A tryptophan in a loop, set among lysines, arginines and acidic residues, marks this site on a clostridial molybdenum cofactor cytidylyltransferase. Our binder is a nanobody, and each chain is numbered sequentially. All structures and binding effects here are computed, and only experiments could confirm them.

Target: MNIYSIILAAGEGRRAGGNKLSKPIGGRPMLEWVLKSAVKARFAGVILVAGKEKDFCEKLGNMYGVTVLYNPDFKSGMSSSLKKGVSGLPAGCDGFAVMLGDMPFVKTETLNLLIREFEKWPYIVAPVFDGKRGHPPIISVEFRAKIMELSGDIGARNVIQNHIERVRLVDVEDEGVVKDIDTF

Starting nanobody: QVQLVESGGGLVQAGGSLRLSCAASGFTISNSTLYWYRQAPGKEREWVAAISSRSGLTRYADSVKGRFTISRDNAKNTVYLQMNSLKPEDTAVYYCNVYIIIDAYRVLSYWGQGTQVTVSA

Every mutation is in the nanobody, and each candidate is compared with the baseline, the best design so far.

Q: In which direction does Tyr99 to Met push predicted binding?

A: Downward. In CDR3, Tyr99 rests against target Leu169 and Asp171, hydrogen bonding to the latter's backbone and side chain. Methionine has neither ring nor hydroxyl, and the candidate cannot be placed reliably on the target. Tyrosine stays.

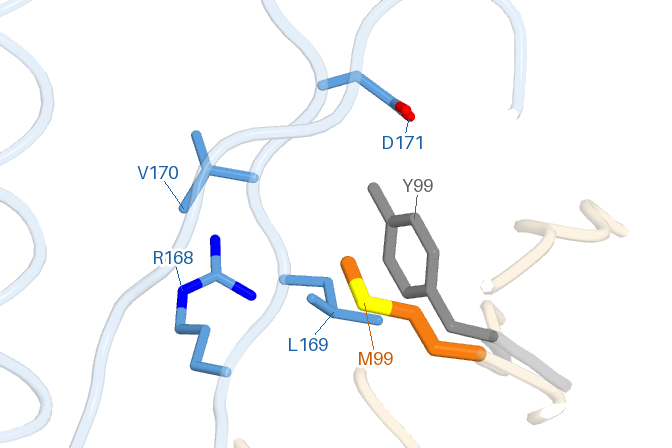
Tyr99 to Met, overlaid on the earlier pose near target Leu169 and Asp171, with the old side chain gray, the new orange and target residues blue. Only one of the repeated predictions is pictured each time, with dashes for its possible hydrogen bonds; the discussion ignores those that don't recur across predictions.

Q: Is the candidate with Thr33 to Met and Ser55 to Asp predicted to bind more strongly?

A: Yes, and it becomes the baseline. Both old residues only graze target Glu165. Now Met33 in CDR1 reaches target Val167, while Asp55 in CDR2 forms a salt bridge with target Arg166, despite the like charge of Glu165 nearby. Either mutation could explain the gain.

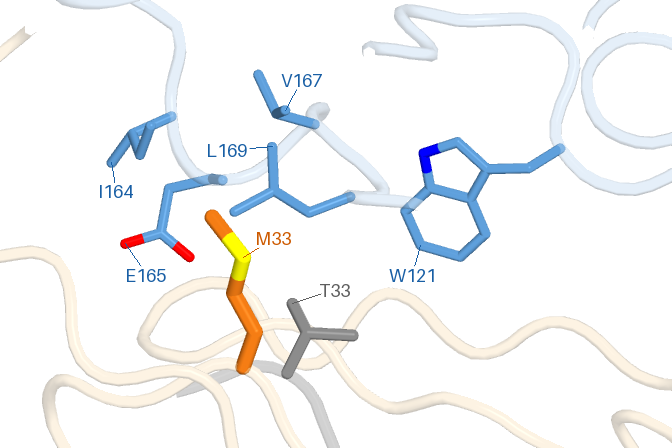
Thr33 to Met, with target Trp121, Glu165 and Val167.

Q: Does Ser109 to Lys cost us anything in predicted binding?

A: No, it gains, and we carry it forward. This CDR3 serine hardly reaches target Asp171, whereas the longer, positive lysine lies against it and forms a salt bridge. That probably outweighs some packing lost elsewhere.

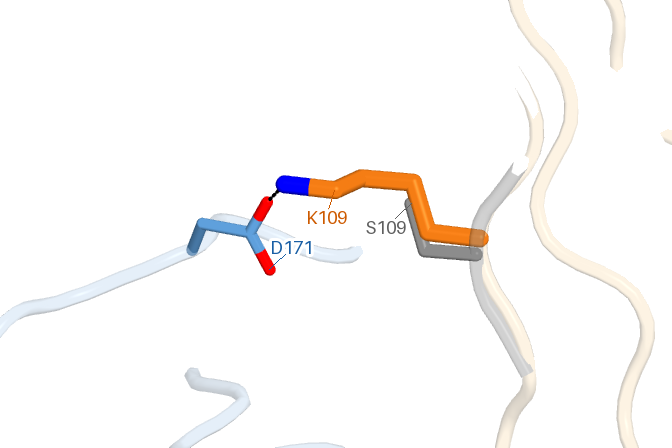
Ser109 to Lys, with target Asp171.

Q: What is the call on Ser52 to Arg: keep, cut or indifferent?

A: Cut; predicted binding worsens greatly. Ser52 in CDR2 brushes target Trp121 and Glu165. Arginine might seem a partner for the glutamate, but no dependable complex emerges, perhaps for lack of room.

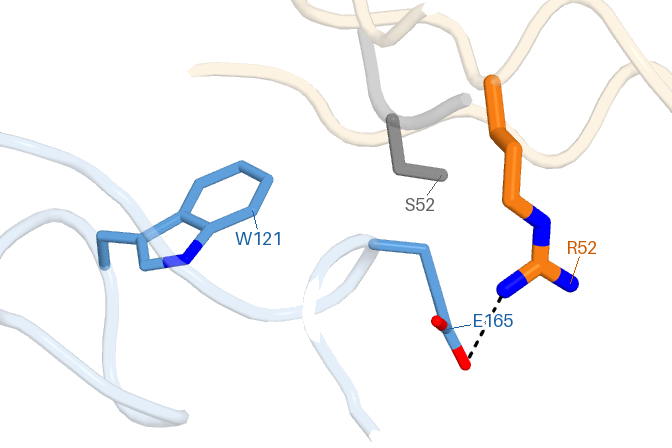
Ser52 to Arg, with target Trp121 and Glu165.

Q: Does Tyr99 to Arg weaken the modelled interaction?

A: Yes, severely. Arginine could in principle pair with target Asp171, but it gives up the ring lying on target Leu169, and the binding arrangement becomes uncertain.

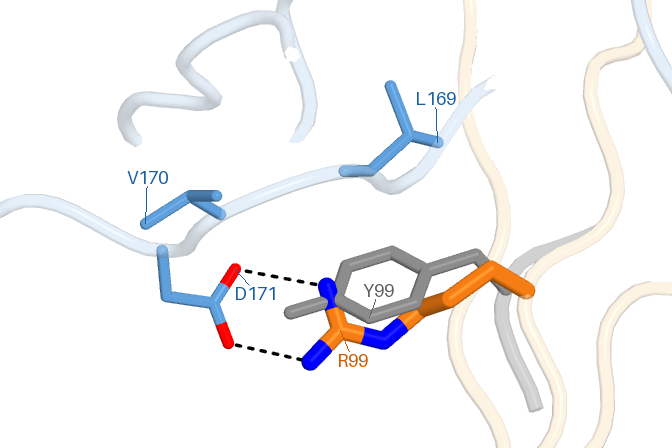
Tyr99 to Arg, with target Leu169 and Asp171.

Q: Is the candidate with Asp55 to Asn and Arg59 to His predicted to bind worse than the baseline?

A: Yes, far worse, with no trustworthy placement. Asparagine lacks the charge that pairs with target Arg166. Histidine is shorter than CDR2's Arg59, which lies along target Trp121 and Pro122 and hydrogen bonds to the backbone of target Lys120. We cannot divide the blame.

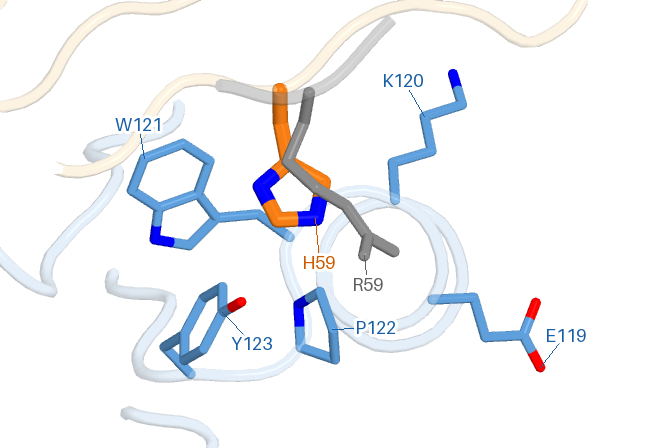
Arg59 to His, with target Lys120, Trp121 and Pro122.

Q: Which way do Ser52 to Gly and Ala104 to Phe move predicted binding?

A: Sharply downward, leaving the complex ill defined. Ala104 in CDR3 hydrogen bonds through its backbone to target Arg157. A phenyl ring might crowd that contact, or glycine might loosen CDR2.

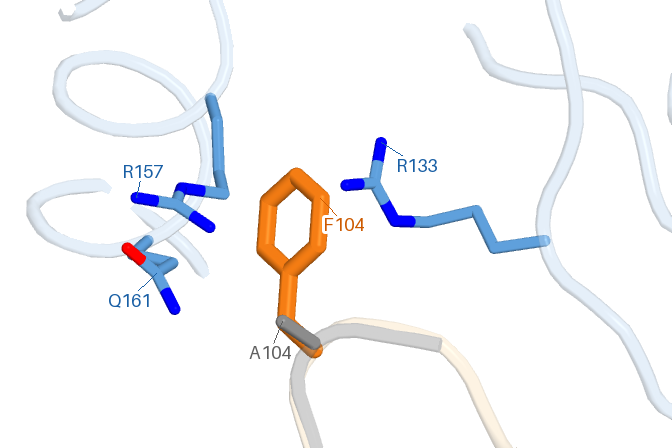
Ala104 to Phe, with target Arg133 and Arg157.

Q: Are Met33 to Ile and Ser53 to Gly predicted to strengthen binding?

A: Yes, and both enter the baseline. Branched Ile33 keeps methionine's current contacts with target Trp121, Arg166 and Val167 and adds target Glu165. Gly53 gives up a faint touch on Glu165, but neighbouring Ser52 now hydrogen bonds to that residue's backbone, and the binder's Ala50 and Arg54 gain packing. The pair may let CDR1 and CDR2 settle closer.

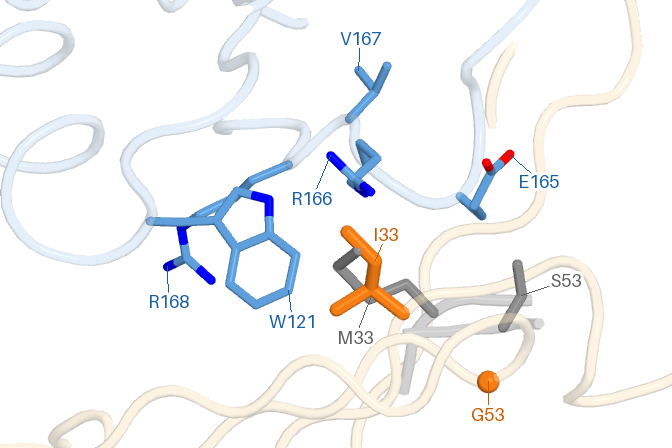
Met33 to Ile and Ser53 to Gly, with target Trp121, Glu165, Arg166 and Val167.

Q: Does Ser52 to Pro carry a cost in predicted binding?

A: Yes, a large one. Proline touches target Trp121 but cannot donate a hydrogen bond to target Glu165. Framework Tyr37 also loses its bond to target Arg168, suggesting a wider disturbance.

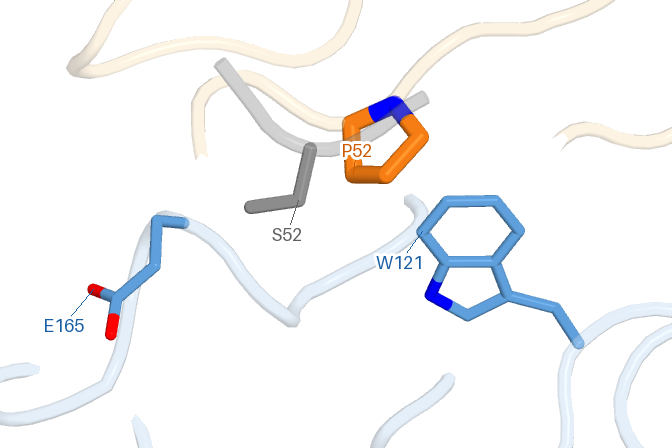
Ser52 to Pro, with target Trp121 and Glu165.

Q: Keep, cut or indifferent on Asp103 to Asn?

A: Cut; predicted binding falls. Both versions of this CDR3 residue hydrogen bond through the backbone to target Arg133. However, the binder's Arg106 now approaches target Lys132, positive against positive, so the acid may have helped balance charge.

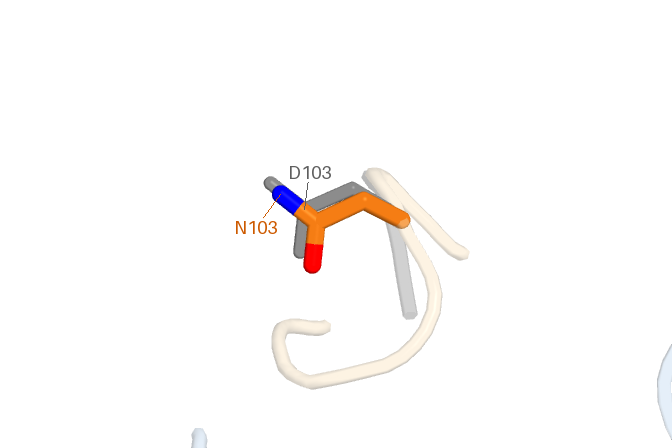
Asp103 to Asn, with no target residue near enough to draw.

Q: Does Lys109 to Gln loosen the modelled interaction?

A: Yes. Glutamine hydrogen bonds to target Asp171 but loses the salt bridge and packing. With serine also inferior, positive charge seems to matter here.

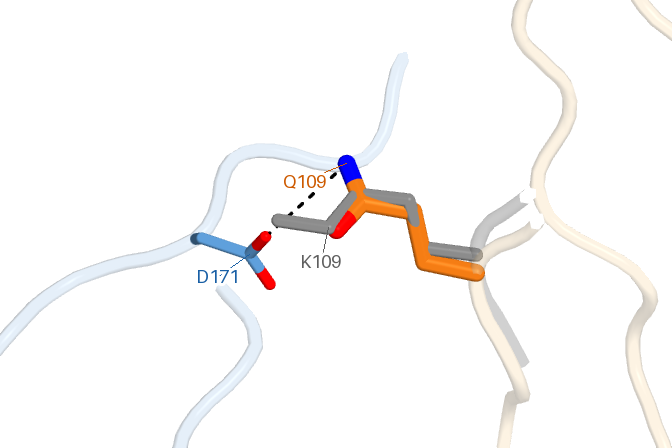
Lys109 to Gln, with target Asp171.

Q: Is the Asp55 to Trp candidate predicted to bind worse than the baseline?

A: Yes, much worse, and its position on the target is unresolved. Tryptophan removes the repulsion from target Glu165, but also the salt bridge to target Arg166, and its bulk may not fit.

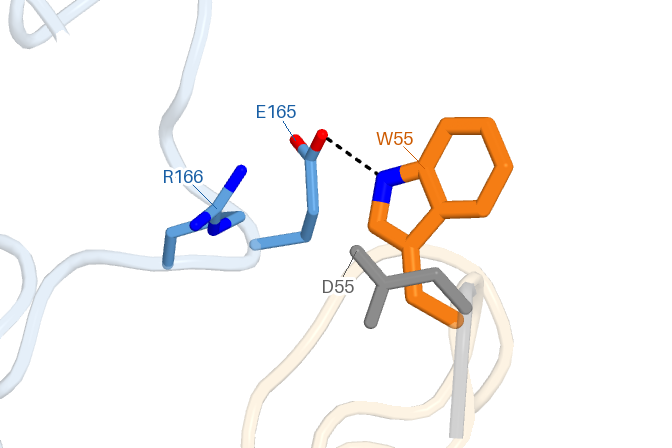
Asp55 to Trp, with target Glu165 and Arg166.

Q: Where do Tyr99 to Arg and Arg106 to Ile take predicted binding?

A: Downward. This time Arg99 forms a salt bridge with target Asp171, and both touches and hydrogen bonds to target Leu169. Position 106 in CDR3 remains peripheral. Yet the binder's Tyr37, Ser52 and Asp103 all lose hydrogen bonds, so a new salt bridge guarantees nothing.

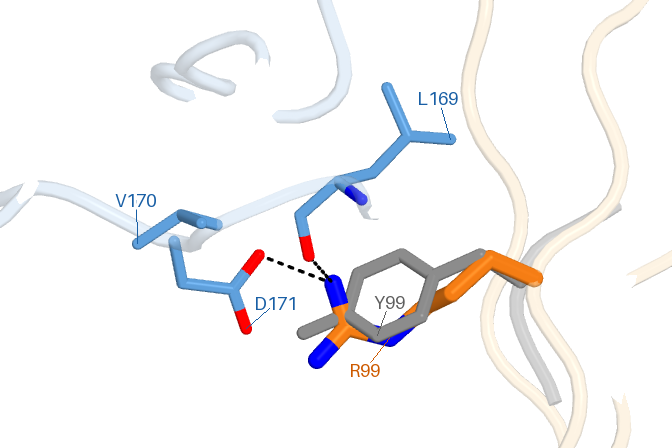
Tyr99 to Arg, with target Leu169 and Asp171.

Q: Is the candidate with Tyr105 to Trp and Val107 to Trp predicted to bind more tightly?

A: No, far more weakly, without a credible pose. These CDR3 residues pair backbone to backbone with target Arg133 and Gly131, respectively, and Val107 nestles against target Val128, Arg133 and Leu169. The added bulk may pry that pairing apart.

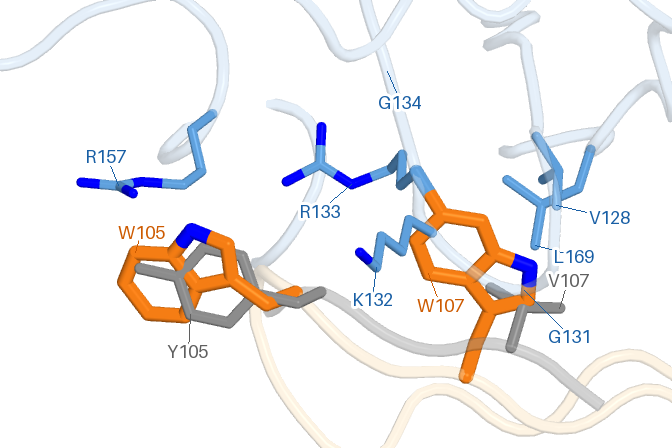
Tyr105 to Trp and Val107 to Trp, with target Val128, Gly131, Arg133 and Leu169.

Q: Does Tyr99 to Leu sacrifice any predicted binding?

A: Yes, a great deal, and the placement is unreliable. Leucine is hydrophobic but cannot supply tyrosine's hydrogen bond to target Asp171. With methionine and arginine also losing, the position seems to need ring and hydroxyl together.

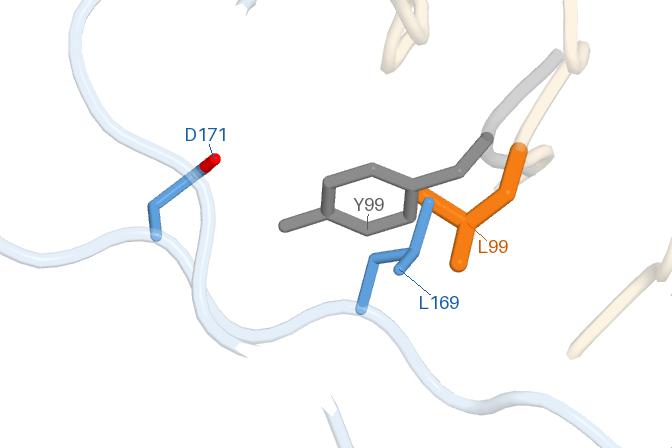
Tyr99 to Leu, with target Leu169 and Asp171.

Q: What is the call on Asn31 to Leu with Tyr105 to Glu?

A: Indifferent; predicted binding is about flat, so the baseline stands. Position 31 in CDR1 still only skims target Ile164, and now target Glu165. Glu105 retains the backbone pairing with target Arg133, which needs no particular side chain.

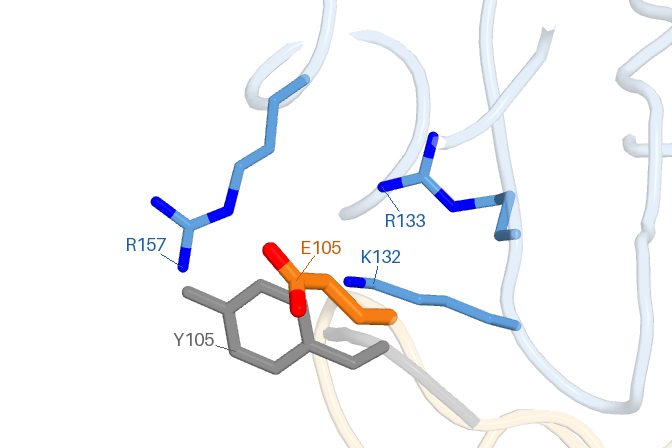
Tyr105 to Glu, with target Lys132, Arg133 and Arg157.

Q: Does Leu34 to Met weaken the modelled interaction?

A: No, it tightens, and we adopt it. Neither version of this CDR1 residue makes lasting contact with the target. Ser52 trades its bond to target Glu165 for packing on target Trp121, and Arg54 lets go of Glu165. These contacts do not explain the gain; altered packing inside the nanobody is one possibility.

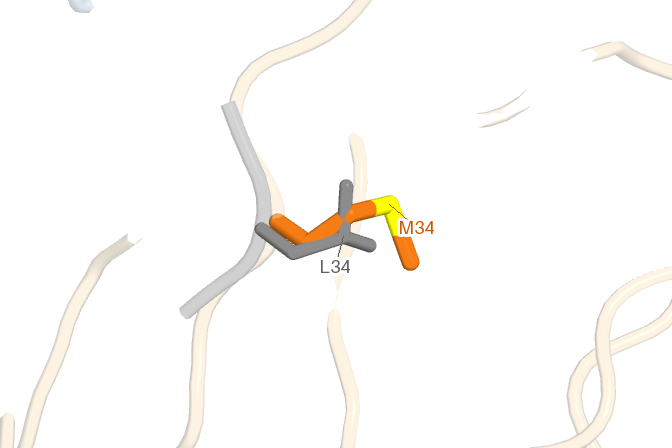
Leu34 to Met, with no target residue close enough to show.

Q: Is the candidate with Tyr105 to Asp and Arg106 to Ser predicted to bind worse than the baseline?

A: No, they are comparable, and the baseline stays. Asp105 keeps the backbone pairing and adds salt bridges to target Arg133 and Arg157, while Ser106 remains marginal. The binder's Ile101 and Asp103 lose their contacts with Arg133, perhaps cancelling the benefit.

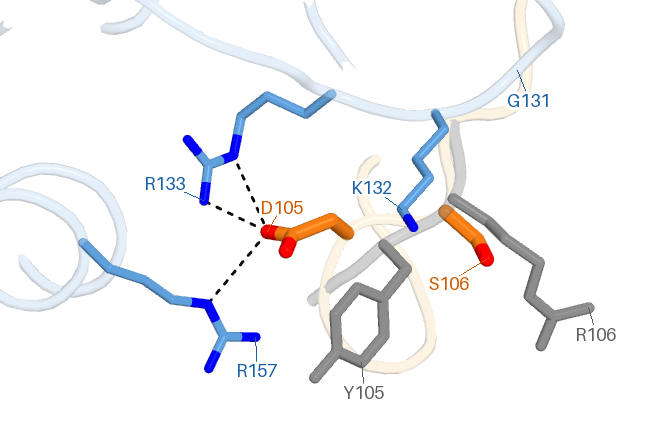
Tyr105 to Asp and Arg106 to Ser, with target Gly131, Arg133 and Arg157.

The best design carries Ile33, Met34, Gly53, Asp55 and Lys109. It is predicted to bind far better than the start, with moderate confidence in its interface.

Final nanobody: QVQLVESGGGLVQAGGSLRLSCAASGFTISNSIMYWYRQAPGKEREWVAAISGRDGLTRYADSVKGRFTISRDNAKNTVYLQMNSLKPEDTAVYYCNVYIIIDAYRVLKYWGQGTQVTVSA

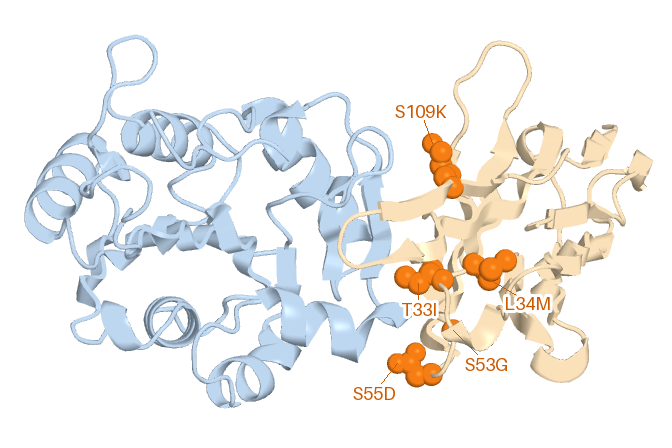
The final complex, with the target pale blue, the binder pale orange and side chains that differ from the start as orange spheres.

So what does this target want? The predictions favor tyrosine at binder position 99 and lysine at 109, both addressing target Asp171, and aspartate at 55 facing target Arg166. Around target Trp121, they favor hydrophobic Ile33, paired with Gly53, along with small Ser52 and long Arg59. Binder Tyr35 and Tyr37 meet target Arg168, though neither is varied.

In CDR3, the predictions favor keeping Asp103 and the backbone pairing of residues 105 and 107 with target Arg133 and Gly131, where position 105 tolerates acids in the combinations tried. Met34 appears to help indirectly. What they disfavor is replacing Tyr99, neutralizing position 103 or 109, putting arginine or proline at 52, and placing tryptophan at 55 or at 105 and 107 together.